# An antibody Fv against a Treponema primitia VRR-NUC domain protein

The Fv covers two adjoining surfaces of the VRR-NUC domain-containing protein from Treponema primitia. One is a helical patch with both hydrophobic and charged side chains, and the other is the loop-like tail at the C terminus.

Target sequence: MSNTPESKVLRACLKFLEDMGFYAWRNGVGAIQIRPGQFYRFGKPGSSDILGVLPGGKVLAVECKADKGRLSDIQKEFLKAVESLGGVVVVARSTKDIEKILCERGYLKTGILNFGE

Starting Fv: VH: EVQLQESGPSLVKPSQTLSLTCSVTGDSITSDSWSWIRKFPGNKLEYMGYIDKSGSTYYHPSLKSRISITRDTSKNQHYLQLSSVTTEDTATYYCANKSGEYWGEGTLVTVSA VL: DIVLTQSPATLSVTPGDSVSLSCRASQSVNQYLHWYQQKSHESPRLLIKYAKVLVSGIPSRFSGSGSGTDFTLSINSVETEDFGMYFCQQIDSLPPTFGGGTKLEIK

Co-folded model of the target and the binder:
């Protein structure tokens, strides 16, 4: 539905993860109006656009950005927290960014060899 | 834009060492891993080996006793040496990055007396 | 070594036809199968990685499917620039291996 550059990155990254068989989903953060003057807030502010679980139970957090998009402080804080607890984090401007980190961490093969690299 | 170009002799005599250079422009060779692949007459492709970002190598088991892949980061080049060649080593030799996204033009090497 | 068997060896088609090229592995390679195109006197060009992921800059008429042992490259409405050789490559197990290729030619 949305056609912003950032939403296009999000859809491409999620499709890539699903096509590769990773357990990942779009993470929603926002608010909906329940009645006049009252809102239900959902999701953790600053949490990444895509969340998942990698083999071994590691959290995957993907923050999707358009080419020139910048991280907010609360987004940086979320990624830092996930990483400090042993999760895998990435700021993705394309699917190449996700592919690179997953290959570096041994969750994907690229070219010849991924494990032991 | 990353570009790769193979260079070296097109004719090598049996028992000699085949030596090829892959020159890379548009990126540093320390930012990727680099492979050598060859294509025999009859369209059979063989993966020969790679050199990774740290300088560590992998070689196809059938070539392990005769192959060497090295690099010179100051020249942004990587090299293939294949010793004790026979006519069965006649092929087009390609360099490529690890993912297969960038390939050189290829160079035909004929091994003949 | 994992053997990749491509079929058919040759496909003769008219521009505008839709085609499917098969690659079968001797054992499961999961999703770790790539597709390359190679035209006469050119180097291989990566089209599809991980069985299904279209490489940036490749026309959307190309698509890949399959996992495990049976893989398909599909071209929807072949264009004159598509004629040439197509190779599959597995990267699941060392050594990486290639299929024998399918020649796509004009009829």
């Amino acid at each position: 539905m949305s056609n912003t550059p950032e939403s296009k990155v999000l859809r491409a990254c999620l499709k890539f993860l699903e096509d590769m068989g990773f357990y990942a989903w779009r993470n929603g953060v926002g608010a909906i109006q329940i009645r006049p003057g009252q809102f239900y807030r959902f999701g953790k502010p600053g949490s990444s656009d895509i969340l998942g679980v990698l083999p071994g139970g590691k959290v995957l957090a993907v923050e999707c950005k358009a080419d020139k998009g910048r991280l907010s402080d609360i987004q940086k804080e979320f990624l830092k927290a996930v990483e400090s607890l042993g999760g895998v984090v990435v700021v993705a401007r394309s699917t190449k960014d996700i592919e690179k980190i997953l290959c570096e961490r041994g969750y994907l093969k690229t070219g010849i060899l991924n494990f032991g690299e | 834009e990353v570009q790769l170009q193979e260079s070296g002799p097109s004719l090598v005599k049996p028992s000699q060492t085949l030596s090829l250079t892959c020159s890379v422009t548009g990126d540093s060779i320390t930012s990727d891993s680099w492979s050598w692949i060859r294509k025999f007459p009859g369209n059979k492709l063989e993966y020969m080996g790679y050199i990774d970002k740290s300088g560590s190598t992998y070689y196809h088991p059938s070539l392990k006793s005769r192959i060497s892949i090295t690099r010179d980061t100051s020249k942004n080049q990587h090299y293939l040496q294949l010793s004790s060649v026979t006519t069965e080593d006649t092929a087009t030799y390609y360099c490529a990055n690890k993912s297969g996204e960038y390939w050189g033009e290829g160079t035909l090497v004929t091994v003949s007396a | 070594d994992i053997v990749l068997t491509q079929s058919p060896a040759t496909l003769s088609v008219t521009p505008g036809d839709s085609v499917s090229l098969s690659c079968r592995a001797s054992q499961s390679v999961n999703q770790y199968l790539h597709w390359y195109q190679q035209k006469s006197h050119e180097s291989p060009r990566l089209l599809i990685k991980y069985a299904k992921v279209l490489v940036s800059g490749i026309p959307s008429r190309f698509s890949g499917s399959g996992s495990g042992t049976d893989f398909t490259l599909s071209i929807n409405s072949v264009e004159t620039e598509d004629f040439g050789m197509y190779f599959c490559q597995q990267i699941d197990s060392l050594p990486p291996t290639f299929g024998g290729g399918t020649k796509l030619e004009i009829k």

All structures here are models, and every effect on binding is a computed estimate that no experiment has tested. Numbering runs sequentially along each chain. Antibody residues carry VH or VL, and unlabeled residues belong to the target.

At the start, VL CDR1 and CDR2 lie against F16, M20 and E99 of the helical patch, while VL CDR3, VH CDR2 and VH CDR3 surround the tail from K109 to L113. Each design is made from the best one so far, called the baseline, and compared with it.

## The flanks of the tail

The VH Y58D variant probably binds about as strongly as the starting Fv. The CDR2 tyrosine has no steady contact with the target, and the aspartate only grazes F115. This position seems too peripheral for the exchange of a ring for a charge to matter, and the baseline is unchanged.

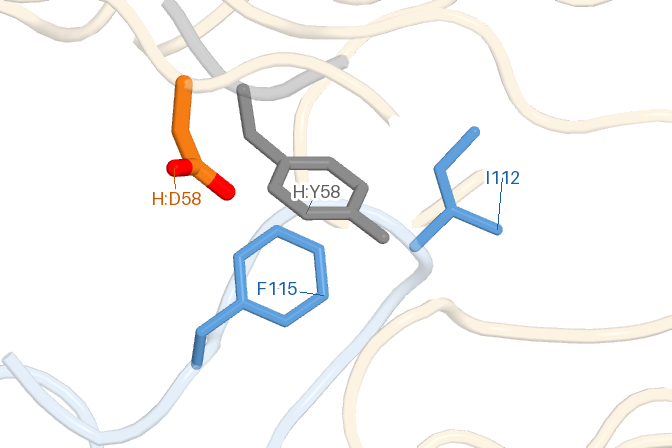
VH Y58D beside target I112 and F115, with the old side chain gray, the new one orange and target residues blue. Throughout, dashed lines are the polar contacts of just the one model drawn; the text follows the consensus of the predictions, so the two can differ.

For VH D52S/VL D92I, the predicted verdict is a large loss. VH D52 has no steady contact, whereas VL D92 holds K109 through a backbone hydrogen bond and a salt bridge. Isoleucine cannot supply that charge pair, which may contribute. However, the variant cannot be placed reliably on the target, and the two mutations cannot be separated. Neither is kept.

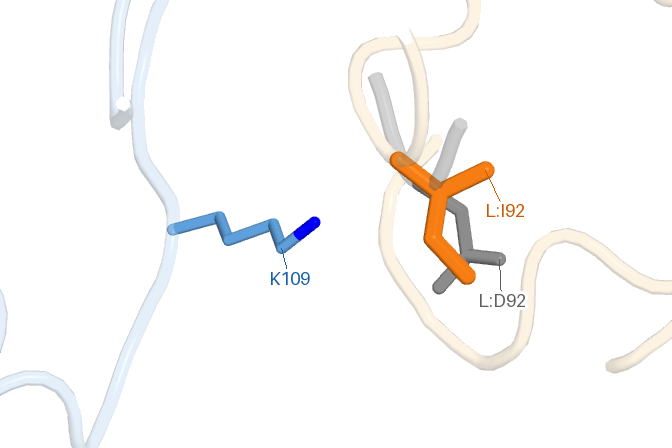
VL D92I next to target K109.

## Between the tail and the helical patch

The binding outlook for VH K98N/VL Y50L is a large predicted gain. In CDR3, VH K98 rests against T110 and L113. The shorter asparagine packs against G111 and L113 and hydrogen bonds to the backbone of I112 and L113, a job that suits a small amide. In CDR2, VL Y50 touches F16, M20 and E99 and hydrogen bonds to E99 and the K109 backbone. Leucine gives up those bonds for nonpolar contact with M20 and L108.

Around them, VH S99 meets T110, VL H34 bonds to the T110 backbone, and the VL I91 backbone bonds to K109. Salt bridges from VH E101 to K96 and from VL D92 to K109 disappear, as does the contact of VH Y47 with I112. A closer grip on the tail's main chain plausibly outweighs these losses. The pair becomes the baseline, with the credit shared.

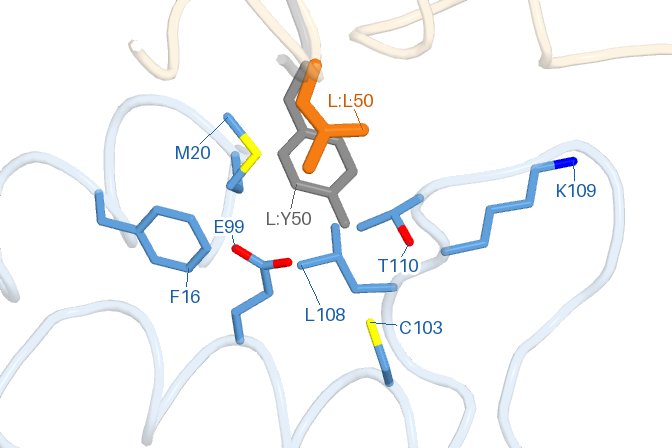
VL Y50L among target F16, M20, E99, L108 and K109.

The VH I29V/N98E change is predicted to hurt binding. Neither residue at VH 29 makes steady contact, and glutamate at VH 98 retains the asparagine's packing and backbone bonds, so the contacts do not explain the result. A charge beside the hydrophobic I112 and L113 could be costly, but the valine may also matter. The baseline stays.

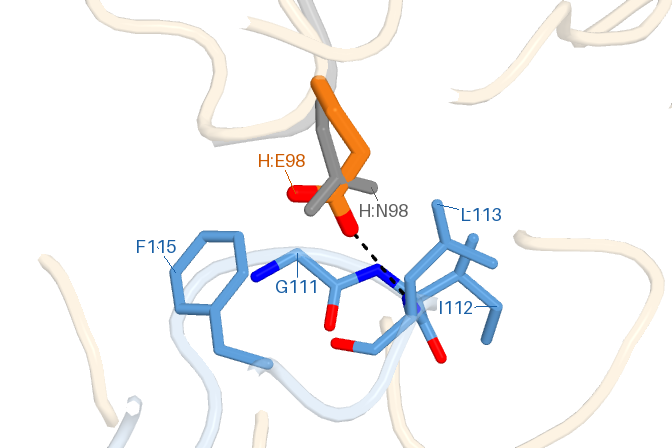
VH N98E against target G111, I112, L113 and F115.

VH S99Q/VL K49N/VL L94I is flagged for a large predicted loss of affinity. In the baseline, VH S99 sits against T110, the framework residue VL K49 pairs with E99, and VL L94 touches I112. The mutations enlarge the first, remove the charge of the second and move the branch point of the third. No dependable model of the complex emerges, so the cause stays open and all three are dropped.

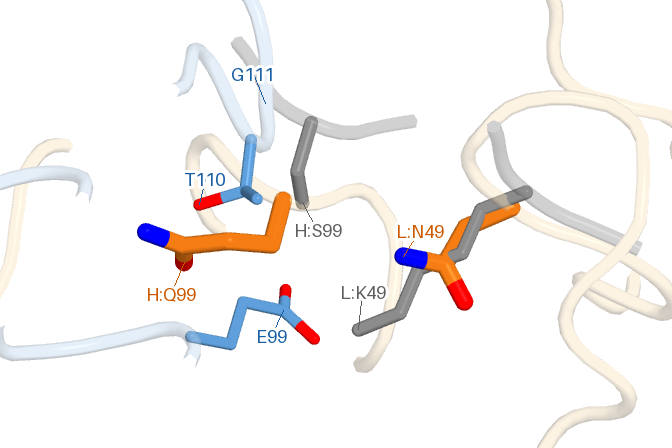
VH S99Q and VL K49N near target E99, T110 and G111.

The VL V53P variant probably binds much less strongly. Valine and proline both lie against F16 and M20, and VL L50 even adds a contact with T110, so the contacts offer no explanation. Proline lacks a backbone NH and restricts the main chain, which may strain CDR2. Valine stays.

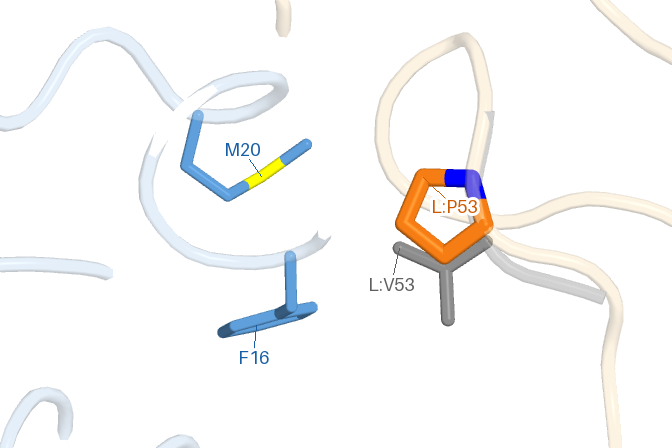
VL V53P facing target F16 and M20.

## VH CDR3 and the tail's main chain

For VH S33T/VH N98G/VL N30K, the computed verdict is a loss. Threonine at VH 33 turns a glancing contact with L113 into real packing, and VL 30 has no steady contact before or after. Glycine at VH 98 only brushes T110 to I112, without the asparagine's backbone bonds. That is the most visible cost, although the three mutations act together. None is carried forward.

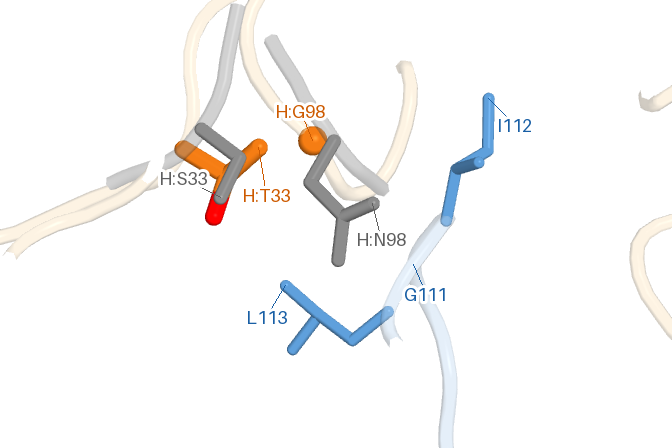
VH N98G and VH S33T around target G111, I112 and L113.

The predicted outlook for VH N98G alone is strongly negative. Glycine makes a main-chain hydrogen bond with I112, but the bond to L113 and the packing on G111 and L113 are gone. VH S99 also leaves T110, and VL I91 loses its bond to K109. New contacts elsewhere, including VL L94 with F115, apparently do not compensate. This isolates the value of the asparagine side chain, which remains in the baseline.

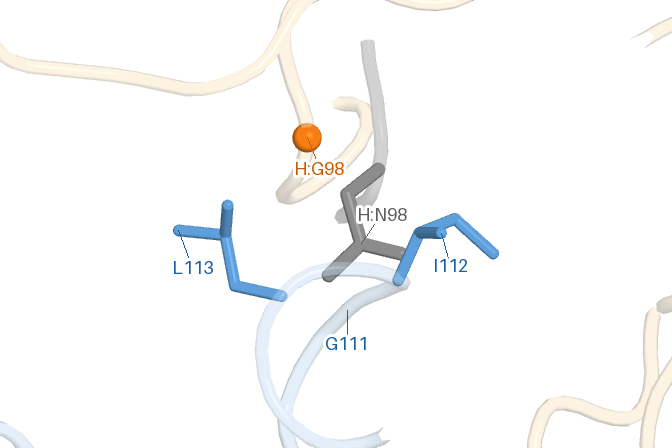
VH N98G beside target G111, I112 and L113.

## The VL loops around M20, K109 and I112

The VL P96E change is predicted to hurt binding severely. This CDR3 proline packs against I112, and the glutamate variant has no reliable placement. A flexible, charged residue probably suits the nonpolar neighbor poorly and may also loosen the loop. Proline is retained.

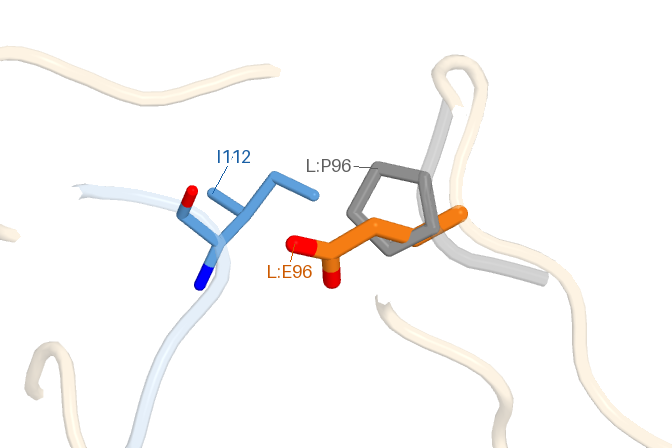
VL P96E near target I112, with the variant laid onto the baseline's pose.

VL Q31I/D92K/S93E is flagged for a predicted affinity gain. VL Q31 hydrogen bonds to the M20 backbone, and isoleucine replaces that bond with packing that suits a methionine. Lysine at VL 92 keeps the bond to K109, which uses the antibody's backbone, and the aspartate's salt bridge is already absent from the baseline. VL 93 only skims I112 as either residue. The contact with M20 is a plausible contributor, but no design isolates it. All three enter the baseline.

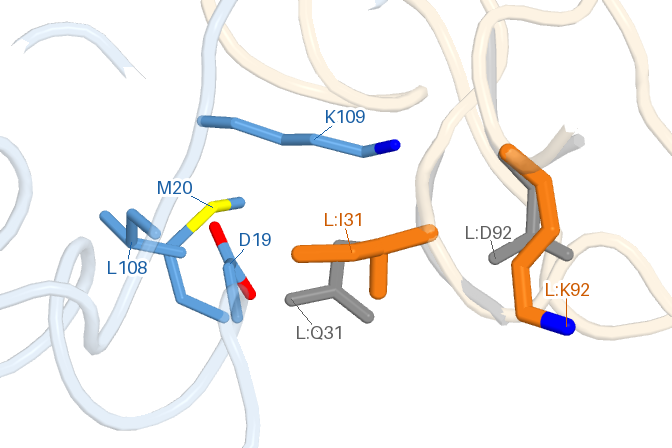
VL Q31I and VL D92K with target D19, M20, L108 and K109.

The VH N98G/VL L50Y variant probably binds far less strongly. The restored tyrosine regains its hydrogen bonds to E99 and the K109 backbone, and VH E101 pairs with K96 again. Meanwhile, glycine hardly reaches the tail, and the contacts of VH S99 and VL H34 with T110 and of the VL I91 backbone with K109 are lost. The recovered bonds seem a poor exchange for that grip. Since the glycine is costly on its own, the tyrosine's share is unclear. The baseline holds.

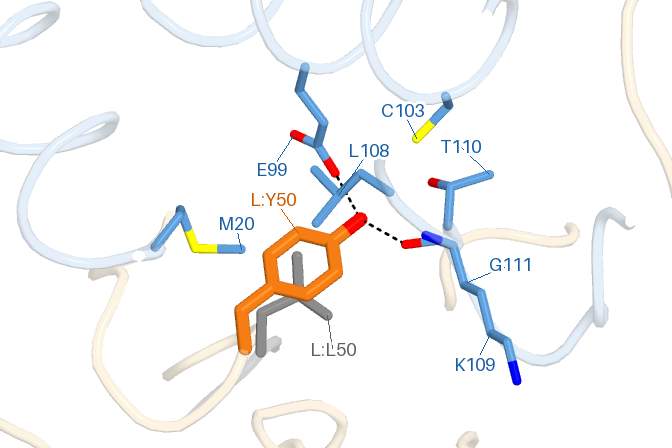
VL L50Y among target M20, E99, L108, K109 and T110.

For VL L50G, the predicted verdict is a large loss. Leucine rests on M20, which glycine scarcely reaches. VH S99 loses T110, although the salt bridge from VH E101 to K96 returns. The position appears to need some nonpolar bulk, and simply making room does not help. Leucine stays.

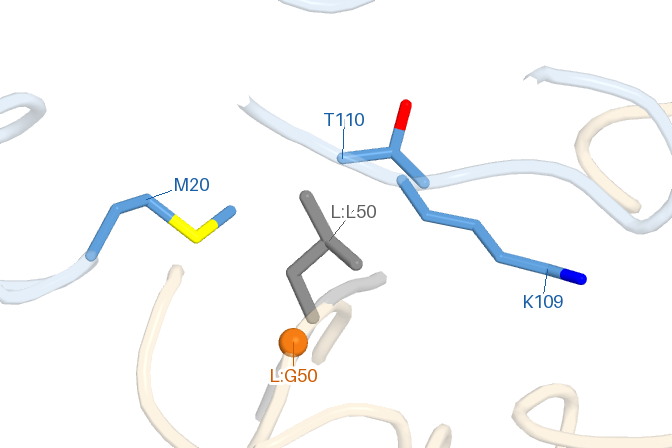
VL L50G near target M20, K109 and T110.

The predicted binding outlook for VL L94K is positive. Leucine and lysine both pack against I112, so the contacts do not account for the gain. Lysine's hydrocarbon stem can cover a nonpolar residue while its amine stays in water, and its charge may suit the nearby acidic end of the tail, though no salt bridge appears. It joins the baseline.

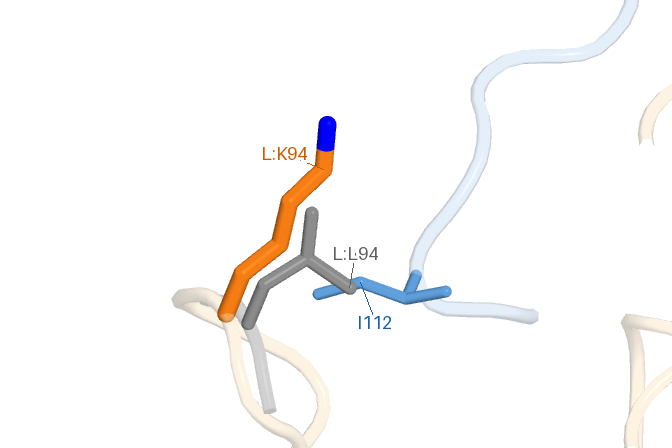
VL L94K against target I112.

## The tail from K109 to E117

The VH N98R change is predicted to hurt binding considerably. Arginine still packs on G111 and L113 but makes neither of the asparagine's backbone bonds. The baseline's hold on the end of the tail also goes: VH S33 loses its bond to the E117 backbone, and VH K53 loses its bond to the F115 backbone and its packing on E117. The long side chain probably places its polar groups beyond the reach of those asparagine partners. It is not adopted.

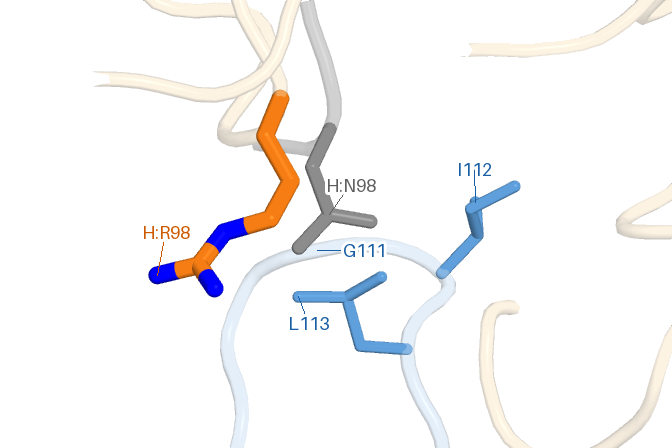
VH N98R beside target G111, I112 and L113.

VL I91S is flagged for a large predicted affinity loss. Isoleucine lies along K109, T110 and G111 and bonds to K109 through its backbone. With serine, the binding pose shifts and the residue meets I112 and F115 instead. VH Y50 moves from I112 and L113 to N114, while VH Y47 picks up L113. The isoleucine's bulk seems to keep the tail in register, and it is retained.

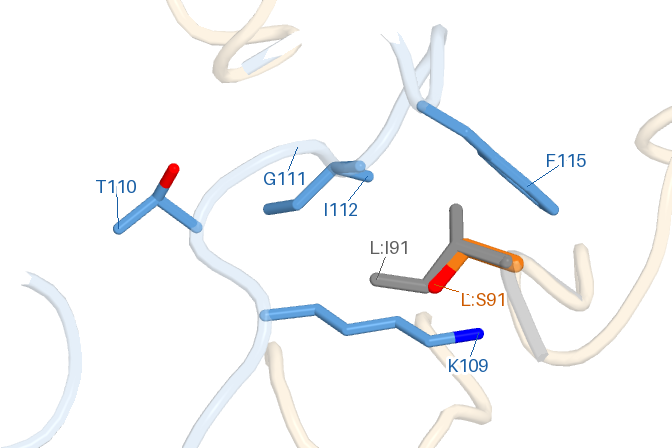
VL I91S with target K109, T110, G111, I112 and F115.

The VH S33E/N98G/S99D variant probably binds much less strongly. Glutamate at VH 33 trades the serine's bond to the E117 backbone for packing on L113. Glycine again has only faint contact, aspartate at VH 99 stays against T110, and VH K53 releases F115 and E117. Added negative charge near E117 may be unfavorable, but the glycine alone could explain the outcome. The baseline is unchanged.

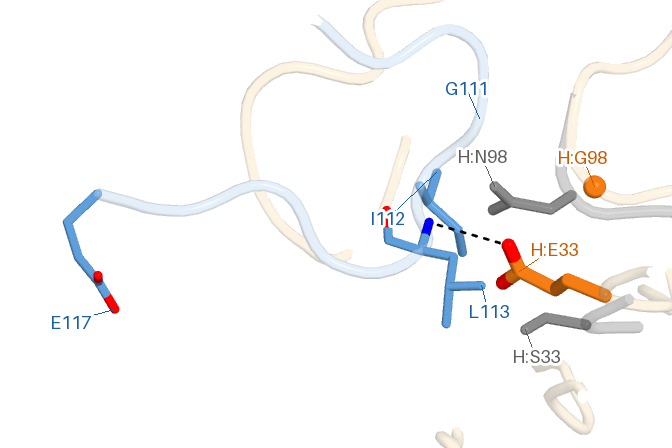
VH N98G and VH S33E near target G111, I112, L113 and E117.

For VH N98W/VL H34Q, the computed verdict is a large loss. Tryptophan covers T110 through L113 but makes neither backbone bond, and glutamine at VL 34 loses the histidine's bond to the T110 backbone. VH S33 and VH K53 also let go of the tail's end. Broader packing apparently cannot replace these hydrogen bonds, though the two mutations are not separated. Neither is kept.

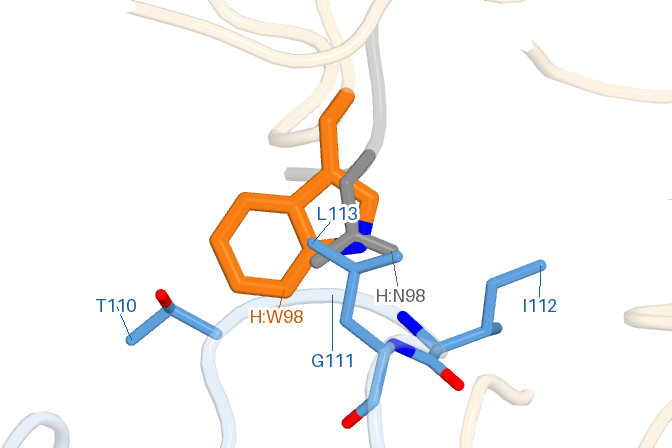
VH N98W along target T110, G111, I112 and L113.

## What the target wants from a binder

The best design carries VH K98N and VL Q31I/Y50L/D92K/S93E/L94K. It is predicted to bind far better than the starting Fv, and its interface is modeled with confidence.

Final Fv: VH: EVQLQESGPSLVKPSQTLSLTCSVTGDSITSDSWSWIRKFPGNKLEYMGYIDKSGSTYYHPSLKSRISITRDTSKNQHYLQLSSVTTEDTATYYCANNSGEYWGEGTLVTVSA VL: DIVLTQSPATLSVTPGDSVSLSCRASQSVNIYLHWYQQKSHESPRLLIKLAKVLVSGIPSRFSGSGSGTDFTLSINSVETEDFGMYFCQQIKEKPPTFGGGTKLEIK

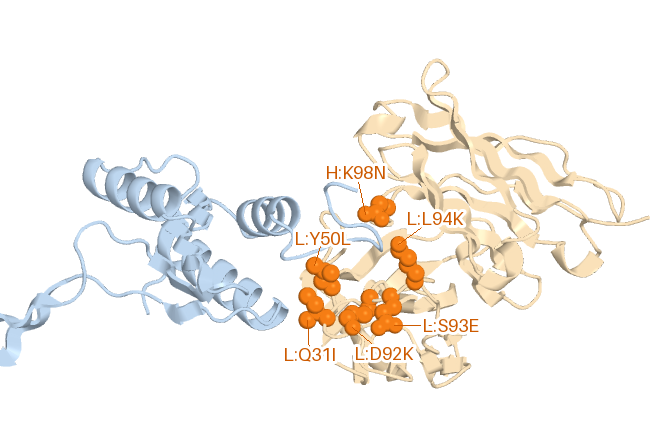
The final complex, with the target pale blue, the Fv pale orange and side chains that differ from the start as orange spheres.

The predictions favor a binder that holds the tail by its main chain. The clearest preference is a small, neutral amide at VH 98, bonding to the backbone of I112 and L113. VL H34, VH K53 and VH S33 add bonds to the backbone of T110, F115 and E117, although none is tested alone.

Nonpolar support comes from VL I91 along K109 to G111 and from VL P96 against I112, where lysine is favored over leucine at VL 94. On the helical patch, the models favor aliphatic side chains at VL 31, 50 and 53 around M20 and F16, bordered by salt bridges from VL K49 to E99 and from VL K52 to D19.

The predictions argue against shrinking VL 50 or VL 91, putting proline at VL 53, or putting glutamate at VL 96. At VH 98 they disfavor glycine and arginine, and less conclusively glutamate and tryptophan, which appear only alongside other mutations.